Design review of a minibinder against a Clostridium helix-turn-helix family protein

Target sequence: MNYGAKIKLERKKKGLTQKQLAKQLGKSESIIRKYESGNVIPSIEMYEKIANILDVPIDKIMVLPEQEKTEIDSFEIIYDFIEKYFNLYNQQHLIEKIPFPEQMELALNIKNILHNKIEKLTEFIEQN

Starting binder, 67 residues: SPLSVEDIIREYSKAKTEEELNQAAYRLVGRVFELKRSGKLSREEAIELFLAIARGYEIFAKRLRRQ

Computed backbone of the complex, before any changes:
Amino acid sequence: MNYGAKIKLERKKKGLTQKQLAKQLGKSESIIRKYESGNVIPSIEMYEKIANILDVPIDKIMVLPEQEKTEIDSFEIIYDFIEKYFNLYNQQHLIEKIPFPEQMELALNIKNILHNKIEKLTEFIEQN
Amino acid sequence: SPLSVEDIIREYSKAKTEEELNQAAYRLVGRVFELKRSGKLSREEAIELFLAIARGYEIFAKRLRRQ
Repeated sequence: MNYGAKIKLERKKKGLTQKQLAKQLGKSESIIRKYESGNVIPSIEMYEKIANILDVPIDKIMVLPEQEKTEIDSFEIIYDFIEKYFNLYNQQHLIEKIPFPEQMELALNIKNILHNKIEKLTEFIEQN
Repeated sequence: SPLSVEDIIREYSKAKTEEELNQAAYRLVGRVFELKRSGKLSREEAIELFLAIARGYEIFAKRLRRQ
């Protein structure tokens, strides 16, 4: 999608030109054009500055990059593991004590162990 | 719609510490699981939202670490 369409829409609602927005940000008009065309995705800090100037919540203008299909496939096992863990133990208050990146890493490590074992079995079968 | 990327960004934007961000991530994950369980999200939609939650966490966590 056009990542910059929301910025352009809210800028126009505020009645600012690209040059005027750039001036308030201390940036070139060229970078504003790149943000609005989607060629450059602003940093989170830049989204916050733009949102403040436009007087809108950051969620009205910010986008997250789209997921690649290979990332989705890799995360299927992670998702299933975490969903089962949440349901099986009914202990969300204990799970919340584990930092979210560590929970993701644990799930990924389990997936990699299983993948390696399946890969070795597949190689054995194909050689025999 | 039951949960959007805008909702994820909004919840993360409220966090002022990594602890608050972590709590927001788990609240969002819990919402995804409940919506899937109740039939309001397909499995594919739930996985896509879960990935958005993880990606958004990474972006907002990096911002908090630079403060």

The site is largely helical. Binder helices 2 and 3 cover a hydrophobic surface that includes target Phe75, Tyr79, Ile82, Phe86 and Phe100. The end of helix 3 reaches target Ile44, while helix 1 lies against target Asp59, Met62 and Leu64. Nothing here was measured: all structures and effects on binding are computed. The starting binder is the first lead, and each variant is built on the current lead.

The first variant combines E6A, F33V and F60D. Binder Glu6 pairs with target Lys6, Phe33 rests on target Tyr79, Ile82, Glu83 and Phe86, and Phe60 on target Ile44 and Met62. Compared with the current lead, it is predicted to reduce affinity sharply. No reliable pose emerges; losing a salt bridge and both rings probably removes too much support.

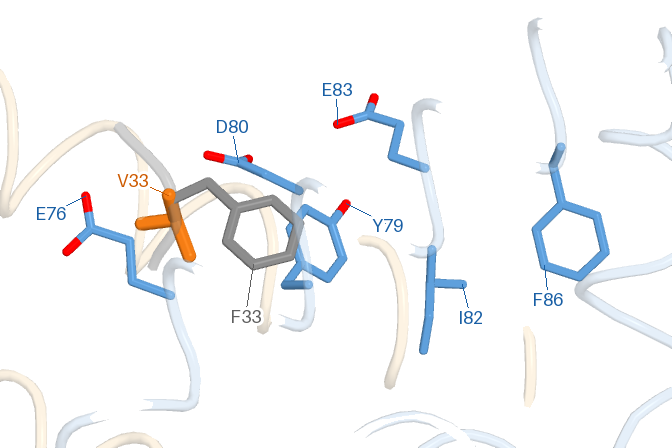
F33V near target Tyr79, Ile82 and Phe86, with the old side chain gray, the new one orange and target residues blue. Only one of the repeated predictions is pictured each time, with dashes for its possible hydrogen bonds; some don't hold up in repeat predictions, and the text doesn't count them.

F33W, L51H and R63Q alter the same ring, a leucine touching target Gln67, Ile72 and Phe75, and an arginine paired with target Glu48. After these changes, the modelled binder holds on far more loosely, with no dependable placement. Tryptophan may crowd its site, and histidine may be too polar beside target Phe75.

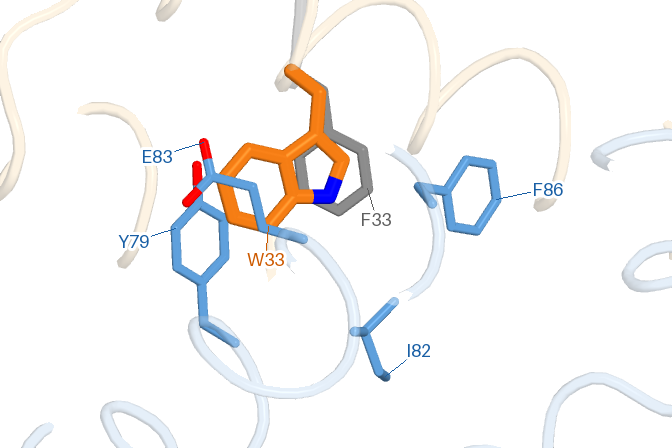
F33W overlaid on the lead's pose, near target Tyr79, Ile82 and Phe86.

L51I revisits that leucine, alongside R55V, where the arginine touches target Pro65 and pairs with target Glu71. This variant is predicted to perform far worse. Its pose is uncertain, but valine cannot keep the salt bridge, and both replacements are beta-branched, which can disfavor a helix.

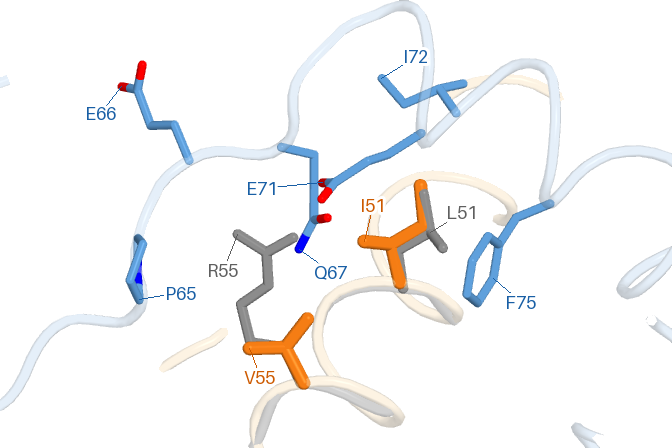
L51I and R55V overlaid on the lead's pose, near target Pro65, Glu71 and Phe75.

E48I and A54W replace a glutamate that grazes target Ile72 and an alanine against target Phe100. The pair is predicted to enhance affinity and becomes the current lead. Binder Ile48 settles on target Ile72, while Trp54 reaches target Phe75, Met104 and Leu108. Both plausibly bury more hydrophobic surface, though their contributions cannot be separated.

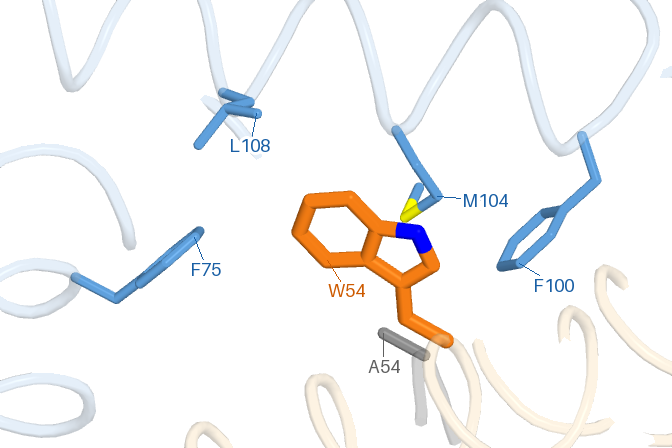
A54W among target Phe75, Phe100, Met104 and Leu108.

I47L and I59R change isoleucines that lie, respectively, on target Ile72, Phe75, Glu76 and Tyr79, and on target Ile44. The binder is then expected to hold on more loosely. Binder Arg59 adds a hydrogen bond to the backbone of target Pro42, but Leu47 loses target Phe75. The new bond may not repay the lost packing.

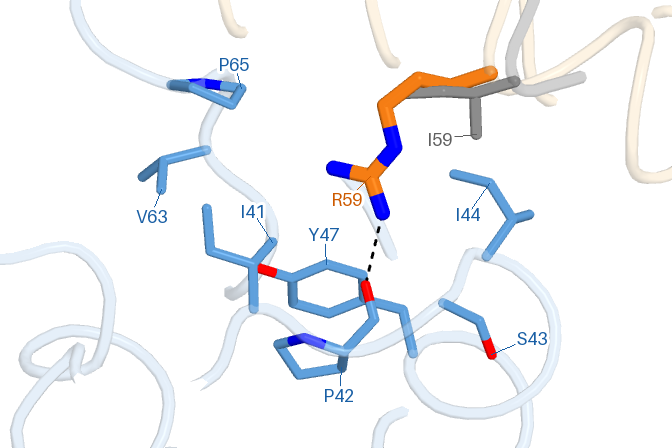
I59R near target Pro42 and Ile44.

E6L, I9K and Y26E affect the salt bridge to target Lys6, an isoleucine against target Ile58, Asp59, Met62 and Leu64, and a tyrosine that lies on target Phe86 and Phe100 and hydrogen-bonds to nearby backbone. Predicted performance is far worse, and no pose can be trusted. Putting charges into these largely nonpolar sites is a likely cost.

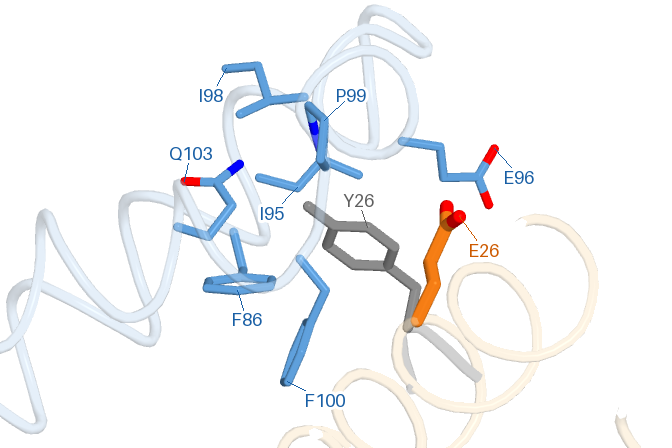
Y26E overlaid on the lead's pose, near target Phe86, Ile95 and Phe100.

L51M, F60G and R63Y replace the leucine beside target Ile72 and Phe75, the ring on target Ile44 and Met62, and the partner of target Glu48. Predicted affinity falls steeply. Binder Met51 keeps target Ile72 and Phe75, but Gly60 only skims target Ile44, and Tyr63 moves to target Ile41, Pro42 and Ser43. The binder shifts and helix 1 loses contacts, suggesting that the end of helix 3 helps position the whole molecule.

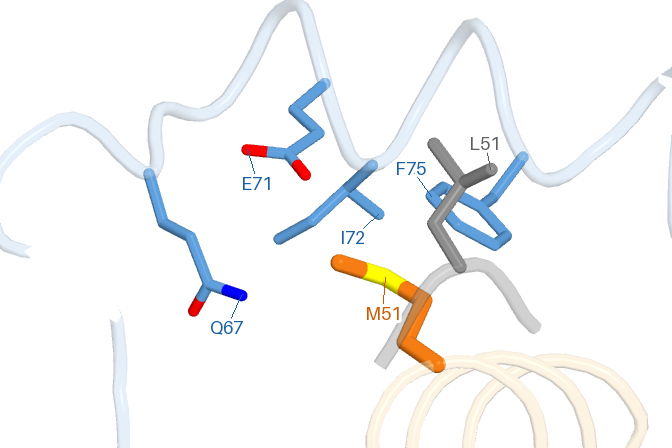
L51M near target Gln67, Glu71, Ile72 and Phe75.

K36R and E44R replace a lysine on target Tyr79 and a glutamate that brushes target Lys69 and Ile72. The modelled binder holds on about as tightly as the current lead, which stays. Binder Arg36 pairs with target Glu83, and Arg44 with target Asp73 and Glu76. Exposure to water and the like charge of nearby target Lys69 may offset these salt bridges.

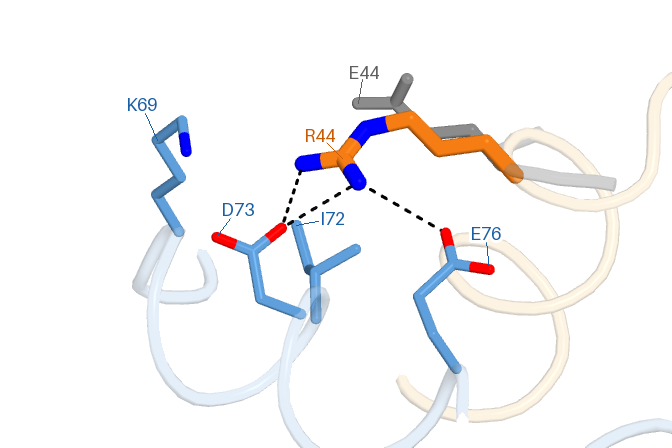
E44R near target Lys69, Asp73 and Glu76.

A25V, I47V and F50V put valine at positions touching, respectively, target Phe100, the patch from target Ile72 to Tyr79, and target Ile82 and Met104. This variant performs far worse in the prediction and has no reliable pose. Removing the binder's Phe50 ring is the largest change in volume and could leave a cavity.

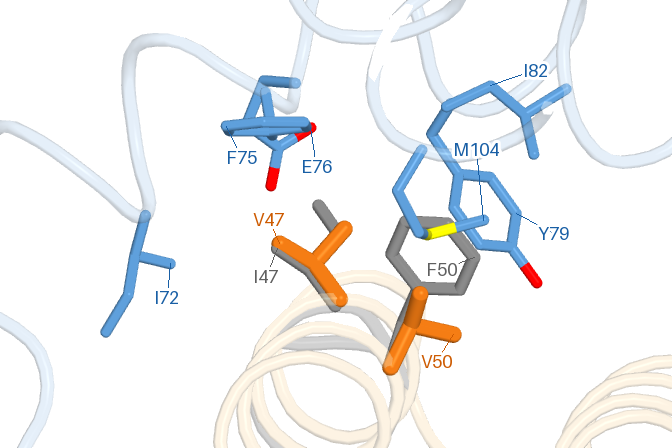
I47V and F50V overlaid on the lead's pose, near target Phe75, Tyr79, Ile82 and Met104.

F33I and I47M change the binder's ring and isoleucine that both touch target Tyr79. They are predicted to reduce affinity greatly. Binder Ile33 retains only target Phe86, and Met47 gives up target Ile72 and Phe75. Although still hydrophobic, these side chains apparently have the wrong shapes.

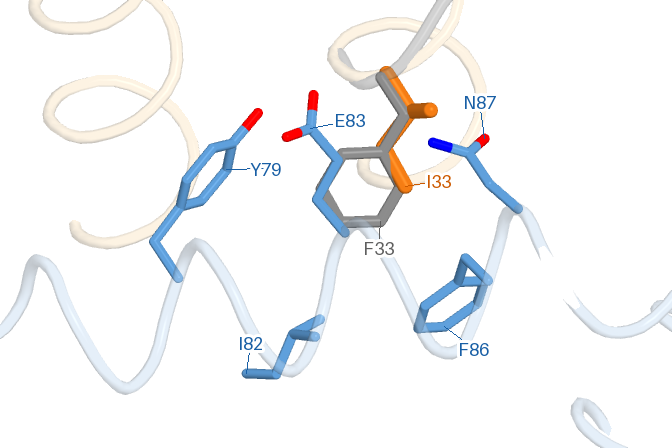
F33I near target Tyr79, Ile82 and Phe86.

A52Q and F60L replace an alanine just reaching target Leu64 and the ring on target Ile44 and Met62. The computed hold becomes much looser. Binder Gln52 meets target Gln67, but Leu60 loses target Ile44 and scarcely reaches Met62. Leucine probably cannot span the patch as phenylalanine does.

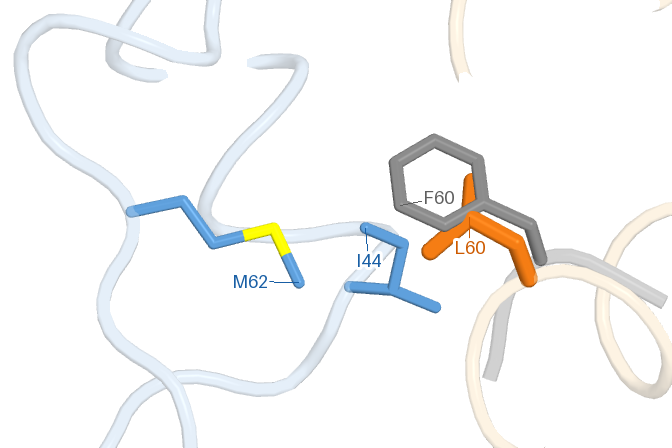
F60L near target Ile44 and Met62.

K36I, R43N and A46M alter binder residues that all touch target Tyr79, with Arg43 also pairing with target Glu76 and Asp80. The variant is expected to perform far worse, and its placement is unresolved. Lost charge pairing and crowding around target Tyr79 are both plausible causes.

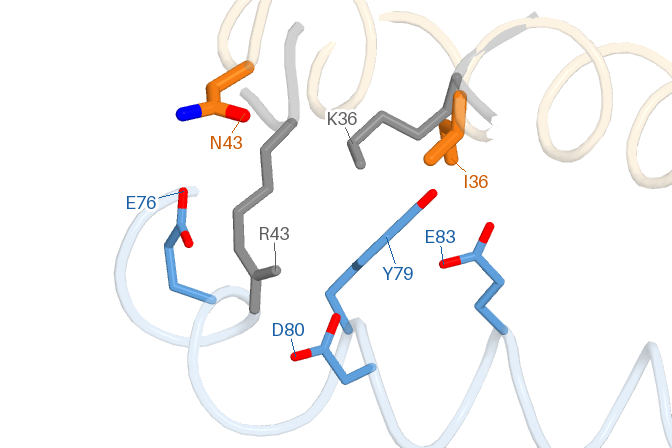
R43N and K36I overlaid on the lead's pose, near target Glu76, Tyr79, Asp80 and Glu83.

Y57K and F60M replace a tyrosine on target Phe100 and Pro101 and the ring on target Ile44 and Met62. Predicted affinity drops sharply, with no credible pose. Flexible chains may be poor substitutes for these broad, rigid surfaces.

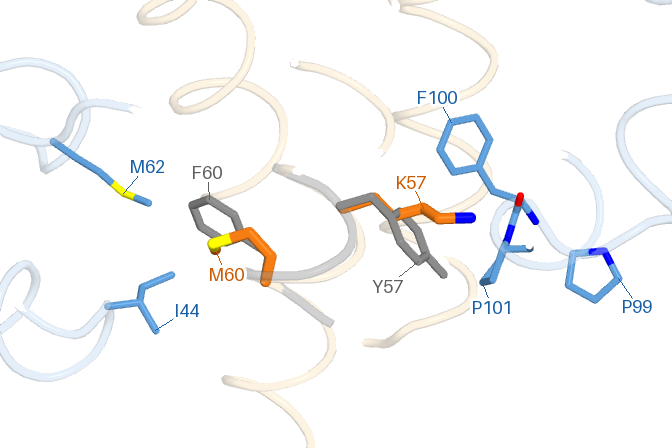
Y57K and F60M overlaid on the lead's pose, near target Ile44, Met62, Phe100 and Pro101.

E6K, I47K and F50Y change the partner of target Lys6, the isoleucine over target Phe75 and the ring against target Ile82 and Met104. The binder is predicted to hold on far more loosely and finds no dependable pose. Repulsion from target Lys6, or burial of the new amine or hydroxyl, could each contribute.

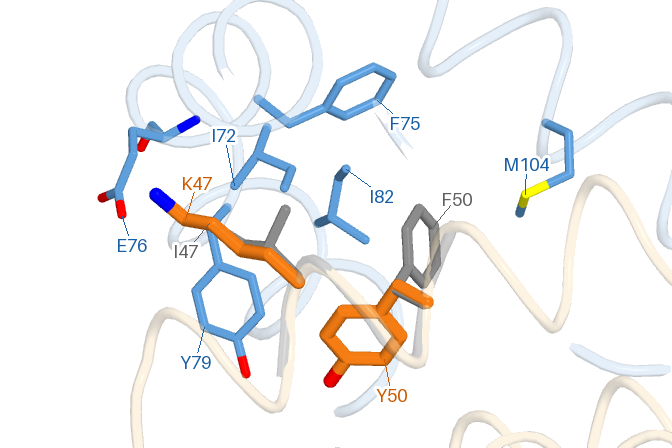
I47K and F50Y overlaid on the lead's pose, near target Phe75, Ile82 and Met104.

V5A, R10E and I59L alter binder residues touching target Leu64, Asp59 and Ile44, respectively. Predicted performance is far worse. Binder Leu59 keeps target Ile44 and adds Pro65, but Ala5 and Glu10 hardly reach their partners. Weaker anchoring of helix 1 seems likely, since an acid now replaces the arginine that paired with target Asp59.

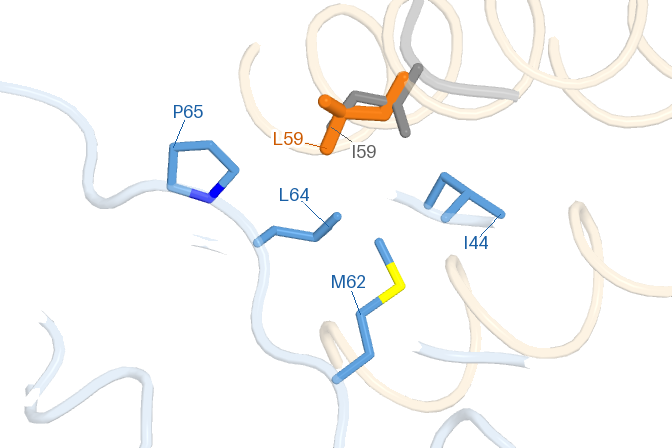
I59L near target Ile44 and Pro65.

A25V, E44R and I47V together replace the alanine on target Phe100, the glutamate near target Lys69 and Ile72, and the isoleucine over target Phe75. The combination is predicted to enhance affinity and becomes the current lead. Binder Val25 stays on target Phe100, and Val47 keeps the isoleucine's partners, including Phe75, which leucine and methionine lost. Binder Arg44 pairs with target Asp73 and Glu76, while Arg43 gives up its Glu76 bridge and Arg37 gains one to target Glu83. No single change can be credited, but tolerance of these valines points to F50V as the likely problem in the earlier valine variant.

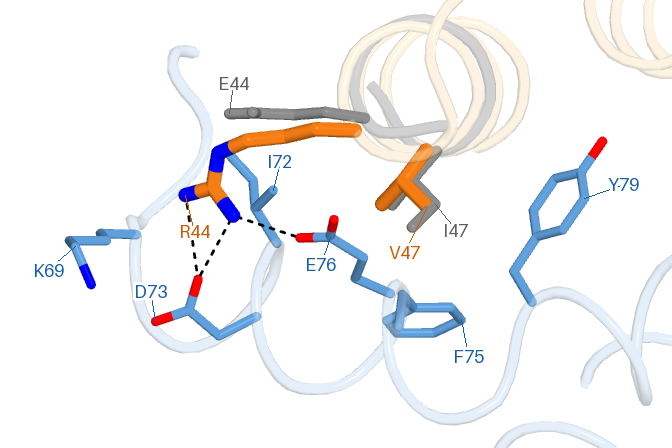
I47V and E44R near target Ile72, Asp73, Phe75 and Glu76.

R37K and W54Y replace the partner of target Glu83 and the tryptophan among target Phe75, Phe100, Met104 and Leu108. The modelled binder holds on more loosely than the current lead. Binder Lys37 makes no lasting contact, and Tyr54 loses target Phe75. Both substitutions look conservative, yet each may lack the needed reach.

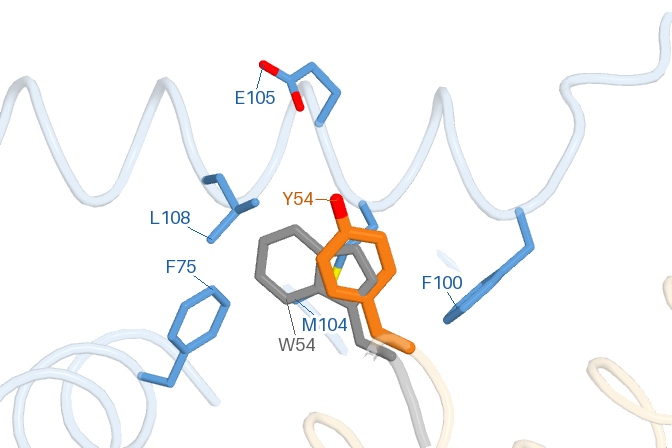
W54Y near target Phe75, Phe100, Met104 and Leu108.

The best design overall carries A25V, E44R, I47V, E48I and A54W. It is predicted to bind far better than the start, with a confidently modelled interface.

Final sequence: SPLSVEDIIREYSKAKTEEELNQAVYRLVGRVFELKRSGKLSRREAVILFLAIWRGYEIFAKRLRRQ

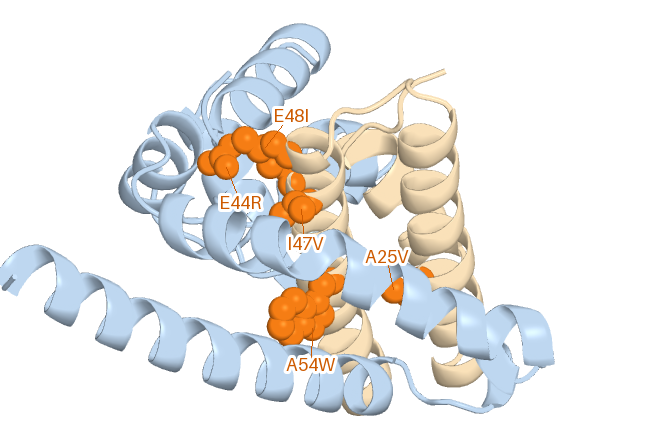
The whole final complex, with the target pale blue, the binder pale orange and side chains that differ from the start as orange spheres.

Every variant combines changes, so preferences at individual positions are inferences. The predictions favor a closely fitted aromatic face on the binder: Tyr26 and Tyr57 beside target Phe100, Phe33 and Phe50 against target Ile82 and Phe86, Trp54 reaching from target Phe75 to Leu108, and Phe60 across target Ile44 and Met62. Between these, they favor aliphatic side chains: valine or isoleucine at binder position 47, leucine at 51, and isoleucine at 9, 48 and 59.

Around the edge, they favor complementary charges, with binder Glu6 facing target Lys6 and arginines at binder positions 10, 37, 43, 44 and 63 facing target acids, though extra salt bridges need not improve predicted binding. The changes to avoid are shrinking the aromatic residues, placing charge in hydrophobic patches, reversing paired charges, and swapping in a similar side chain that no longer reaches target Phe75.